# Nanobody side chains at a carboxypeptidase regulatory-like domain

The target was a carboxypeptidase regulatory-like domain-containing protein from Bacteria candidate phyla.

Target sequence: MTAKWARALAFCIAGLALASTATAEHEVFYRYVVLGYVKDVKGTPLRGVTVEVIREKTGFSYLAETDGEGFYVIVSRLGDESAGERLRVKAESQSTTIVARFDPQNHALERGTRLDFLGKKAVERPTWFASTLKRFLAR

Starting nanobody, numbered sequentially along the chain: QVQLVESGGGLVQPGGRLRLSCAASGFTFSLSDMQWYRQSPGTERELVAAIDPLIGMKDYGDSVKGRFTISRDNAKTTVYLEMNSLKPEDTATYYCSAQLGRTQYWGRGTQVTVSS

Predicted complex (target, then binder):
Amino acid sequence: MTAKWARALAFCIAGLALASTATAEHEVFYRYVVLGYVKDVKGTPLRGVTVEVIREKTGFSYLAETDGEGFYVIVSRLGDESAGERLRVKAESQSTTIVARFDPQNHALERGTRLDFLGKKAVERPTWFASTLKRFLAR
Amino acid sequence: QVQLVESGGGLVQPGGRLRLSCAASGFTFSLSDMQWYRQSPGTERELVAAIDPLIGMKDYGDSVKGRFTISRDNAKTTVYLEMNSLKPEDTATYYCSAQLGRTQYWGRGTQVTVSS
């Protein structure tokens, strides 16, 4: 259910909702998606890496493993009141903190960011989130 | 010191072609998103094209899709904009931009004028 579960999530959380049609029936304002790629310093995808998103406020964590492209998708449960909440993201021996930035009054657009790990560096790419998610869902 | 130097602008007839280049230095080019923006007098600066450094995803403004192509050469730390089928509406100052995380850098721009 790795990649397909995340696809179902973006579209209605197939494992939790008896998903019907695409985005019209899912509630995006109860989640925050962190997705991206894990690669070594030479750009080689790292498969089977556990990535963890931890809500600093509660300590709850969410896990995914990277696929053959080094790609991961993590869905965390963050509602409108969580805008601006700090998330710690771990991949192997690396840890970085990001801020869950979104408009809490917008209930239509998917909320999330892209976070890439290249060697020992983590780079957040928020402007690529929507297009990266769309590419993933079209697979 | 970050530098982004655009070149390749000029005057061209409608239907013509131009290739813009942006030579970059002073930052980690291979980790940076690269973008082209444009601005006409009296308008807001608008995104023309973007390319991600990791998987080569490209994004384009609606008005230039199918006519413009962004590319990058990491070995030369250079980003390009191939502009085909140019229209008078494409007349603007074109700016190269680099983004690393939430930090964004700008070049000085190069003028493109499409006129008969």

All structures and outcomes here were computed rather than measured, and real binding may differ.

## CDR2 and the target's strands

The first variant carried I55L in the binder's CDR2, and its predicted affinity fell sharply. In the parent, I55 rested against Y37 on a target strand; with leucine, the nanobody could not be placed reliably. The two side chains differ only in branching, so shape may matter here, but the contacts did not explain so large a loss. I55 was kept.

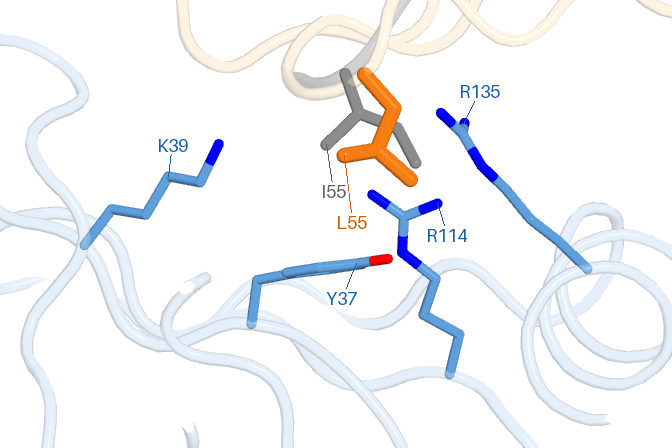
I55L near target Y37, K39, R114 and R135, with the old side chain gray, the new one orange and target residues blue. In every panel, a dashed line is a polar contact in that particular model; a bond that most other predictions lack is treated as absent in the text.

Following P53T in CDR2, predicted binding was reduced. The proline ring had lain against R125 in a target loop, whereas threonine only grazed it. Binder D33 gained packing against R125, but binder L31 lost its backbone hydrogen bond to that arginine, which may have been a poor exchange. The parent was retained.

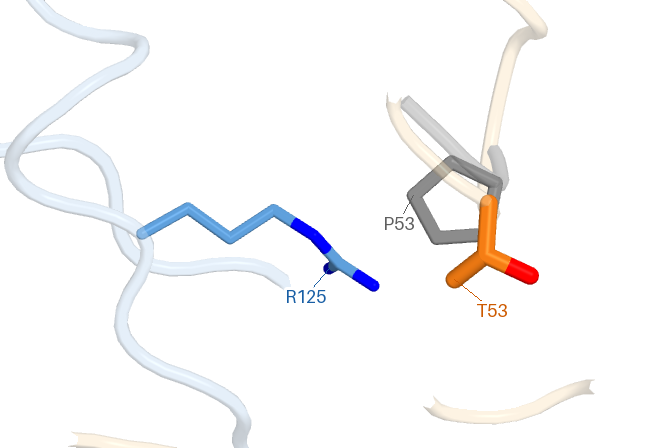
P53T beside target R125.

L54D, also in CDR2, gave a far worse predicted binder. Leucine had nestled against K39, D116 and L118 on the target's strands, and the variant had no dependable binding position. Aspartate probably gave up nonpolar packing while bringing a negative charge close to target D116, a cost that the nearby lysine apparently could not offset. L54 stayed.

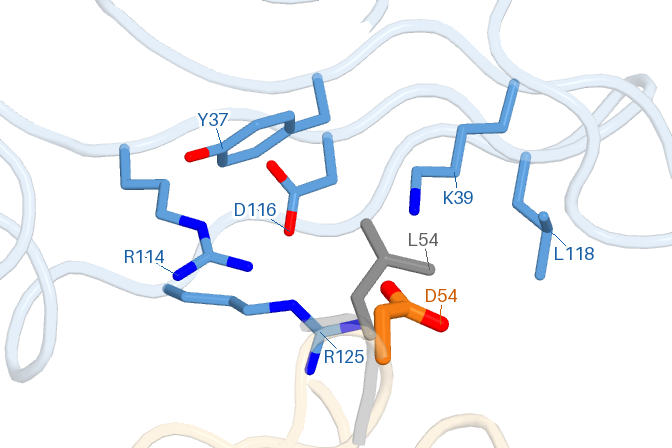
L54D laid onto the parent's pose, among target Y37, K39, R114, D116, L118 and R125.

## CDR3 beside target R101 and E124

With R102Y in CDR3, computed affinity improved. The binder's arginine had formed a salt bridge with target E124, but it also pressed against target R101, another positive charge. Tyrosine packed against target R101, E124 and P126 and hydrogen-bonded to E124. The neutral ring probably removed the repulsion while preserving a polar link, which suggests that a salt bridge must be weighed together with the charges around it. This variant became the parent.

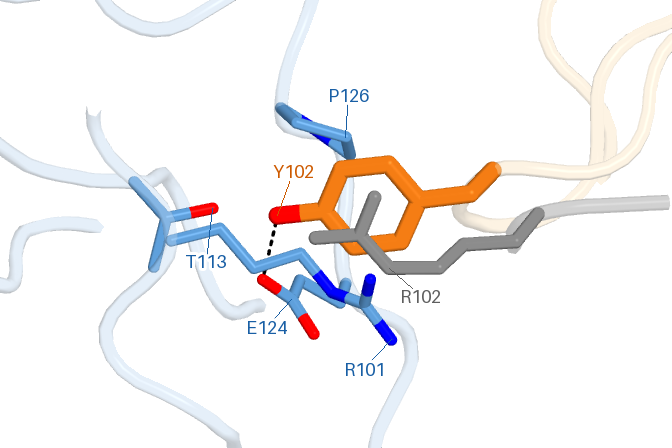
R102Y with target R101, T113, E124 and P126.

## CDR1 and CDR2 around target R125 and W128

After S32R in CDR1 and A50I in CDR2 were made together, modelled binding weakened. Serine had brushed target R125, and arginine made only glancing contact with target V123 and R125. Isoleucine sat against the target's helical W128, as alanine had, and binder D59 gained a hydrogen bond to target S131. These contacts did not account for the decline, and neither replacement could be blamed alone. Both were dropped.

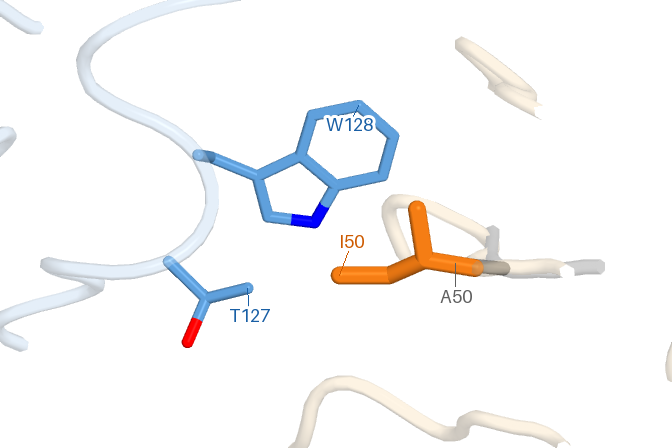
A50I beside target T127 and W128.

A50W in CDR2 made a much poorer binder in the prediction. Alanine's methyl group had already reached target W128, and with tryptophan no trustworthy complex emerged. The likeliest reading is that a large double ring had too little room there. The parent kept A50.

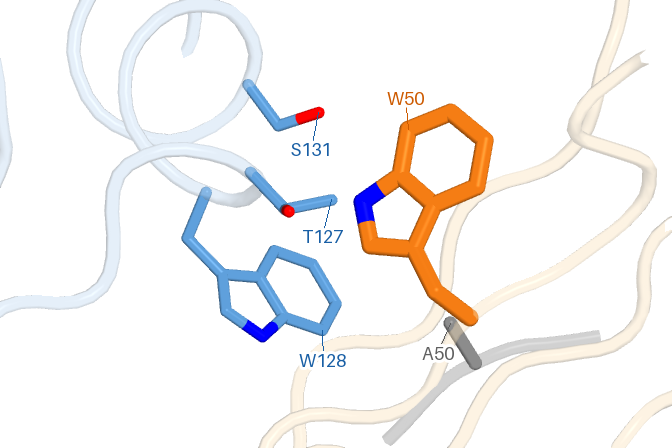
A50W with target T127, W128 and S131.

The next variant carried P53A in CDR2, and predicted affinity rose. Like threonine earlier, alanine gave up most of proline's contact with target R125, but this time the backbone hydrogen bond from binder L31 survived. A small side chain may have let the loop settle without disturbing its neighbours, although no new contact explained the gain. A53 joined Y102 in the parent.

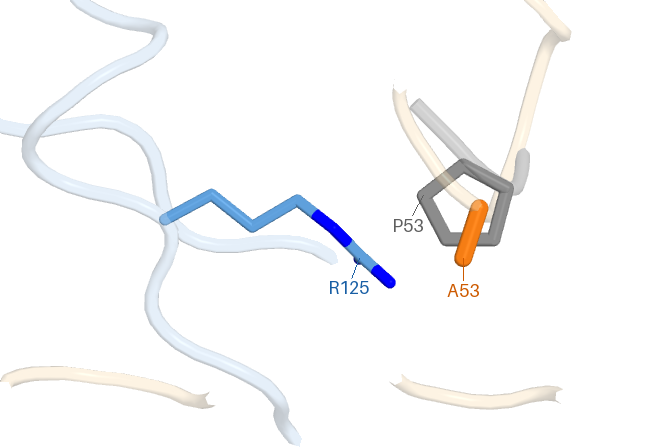
P53A beside target R125.

Following D33I in CDR1, expected binding was greatly reduced. Aspartate had formed a salt bridge with target R125 and a hydrogen bond with target W128, while packing against both. Isoleucine's side chain can make neither polar interaction, which probably explains why the variant could not be positioned with confidence. D33 was retained.

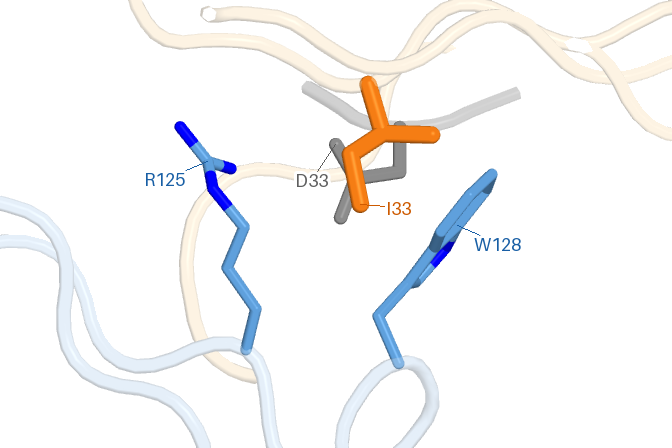
D33I with target R125 and W128.

## CDR1 and CDR2 near the charged strand residues

L31E in CDR1, paired with I55R in CDR2, produced a worse predicted binder. Glutamate formed a salt bridge with target K121, but position 31 lost its backbone hydrogen bond to target R125. Arginine kept isoleucine's contact with target Y37 and added a salt bridge to target E69, while approaching the target's positively charged K39. The lost bond, the repulsion or the cost of stripping water from new charges may have outweighed the added bridges. The two effects could not be separated, and neither replacement was kept.

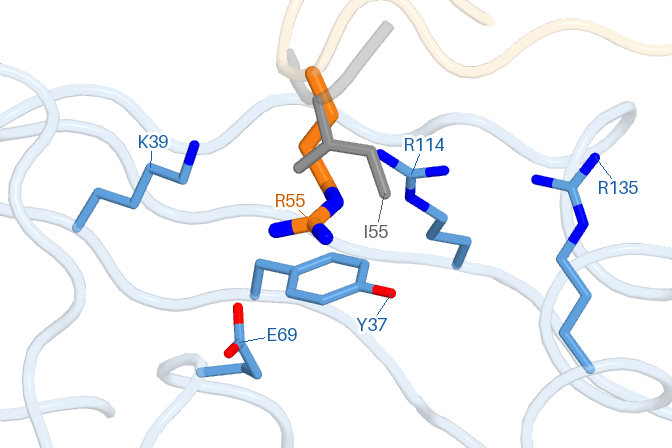
I55R among target Y37, K39, E69, R114 and R135.

With A50L and I51R together in CDR2, computed affinity worsened. Leucine still lay against target W128, and position 51 hardly reached that residue before or after. Binder Q99 gained a hydrogen bond to target T127, while binder D33 lost its packing against W128. Crowding at position 50 would fit all three larger residues tried there, though I51R may also have contributed. The parent was unchanged.

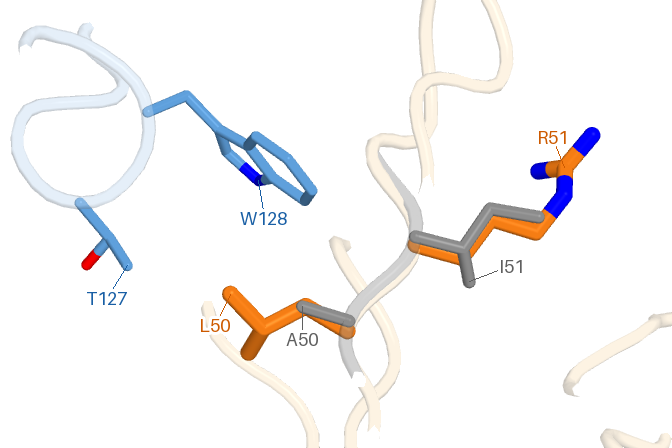
A50L and I51R near target T127 and W128.

Following D52E and K58T, both in CDR2, predicted binding was enhanced. Glutamate preserved aspartate's salt bridge with target R114 and its packing against target W128, while threonine, like lysine, only skimmed W128. The longer acid may have met R114 at a better angle, or removing a lysine may have suited this arginine-rich surface. The similar contacts could not settle which mattered, and both replacements passed into the parent.

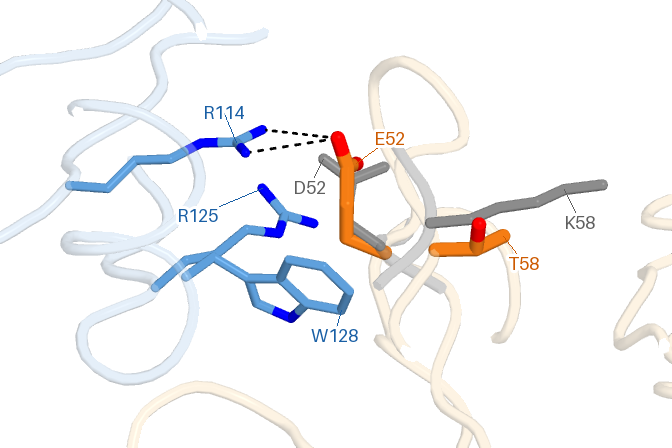
D52E and K58T with target R114, R125 and W128.

## The target surface from K121 to R135

Y102R, restoring the original CDR3 residue, gave a weaker binder in the prediction. Tyrosine's packing against target R101, E124 and P126 disappeared, along with its hydrogen bond to E124. Arginine again sat near the like charge of R101, now without its earlier salt bridge. This supported the inference that a neutral ring suits the site better, and Y102 stayed.

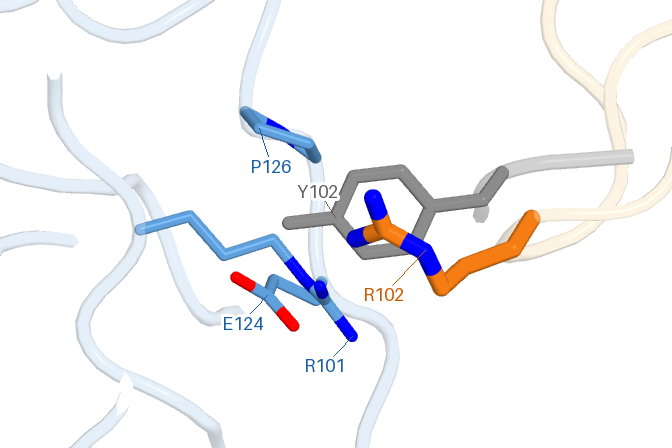
Y102R with target R101, E124 and P126.

Another variant carried L31N in CDR1, and modelled affinity declined. Asparagine maintained the backbone hydrogen bond to target R125 but lost leucine's packing against target K121. Lysine has a long hydrocarbon stem beneath its charge, and a nonpolar neighbour may suit it here, a reading also consistent with the variant containing L31E. L31 was kept.

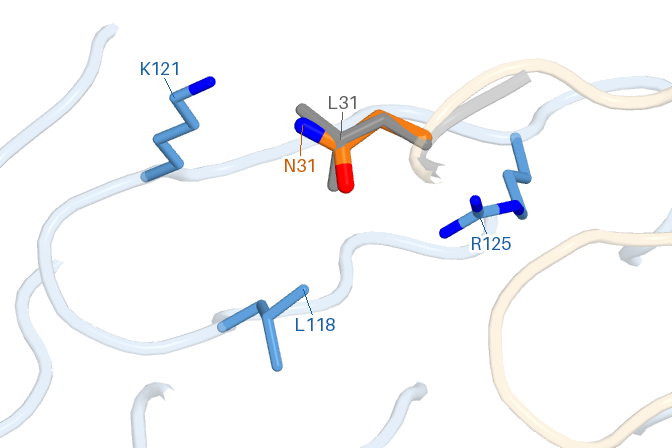
L31N near target L118, K121 and R125.

After M57I in CDR2, binding was predicted to weaken. Methionine had stretched along the target helix, meeting W128, S131 and R135; isoleucine retained W128 and R135 but lost S131. A shorter, branched side chain probably followed the helix less closely than flexible methionine, which remained in the parent.

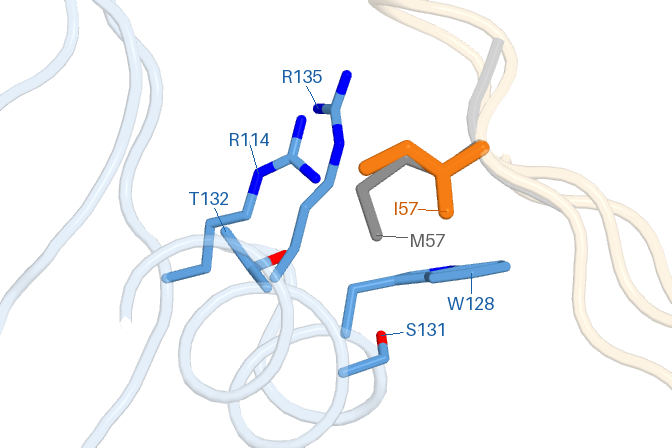
M57I with target R114, W128, S131, T132 and R135.

D33G in CDR1 yielded a far worse computed binder. Glycine scarcely touched target R125, and both the salt bridge to it and the hydrogen bond to target W128 vanished. Binder L31 also lost its packing against target K121. Since removing the side chain and making it nonpolar were both very costly, the carboxylate itself appeared to matter. The replacement was discarded.

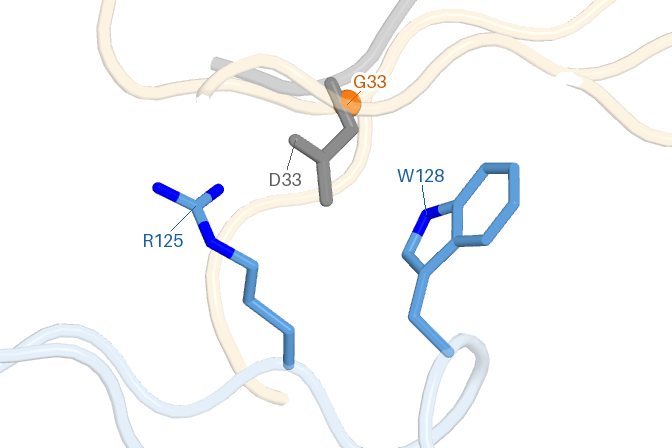
D33G with target R125 and W128.

## The whole interface

The best design combined D52E, P53A, K58T and R102Y, and was predicted to bind far better than the starting nanobody, with a confidently modelled interface.

Final sequence: QVQLVESGGGLVQPGGRLRLSCAASGFTFSLSDMQWYRQSPGTERELVAAIEALIGMTDYGDSVKGRFTISRDNAKTTVYLEMNSLKPEDTATYYCSAQLGYTQYWGRGTQVTVSS

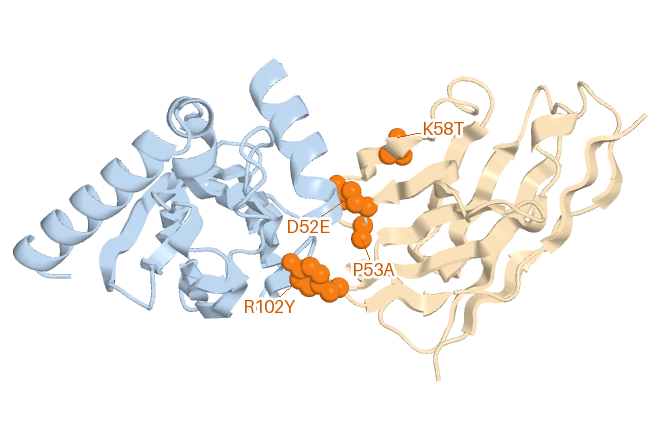
The final complex, with the target pale blue, the binder pale orange and side chains that differ from the start as orange spheres.

The predictions favored an interface built around target R125 and W128, with binder D33 making polar bonds to both. They favored nonpolar side chains nearby: binder L31 against target K121, L54 across the strands, I55 against Y37 and flexible M57 along the helix. At binder position 102, they preferred tyrosine, which could lie against target R101 and hydrogen-bond to E124. Alanine did best at binder positions 50 and 53. Either acid at position 52 paired with target R114, and glutamate's advantage was seen only together with T58.

The predictions disfavored losing the acid at binder position 33, adding bulk at 50, introducing an acid at 54, placing polar residues at 31 and setting a positive charge beside target R101. Even a conservative replacement at 55 was costly, and new salt bridges were no guarantee of better predicted binding.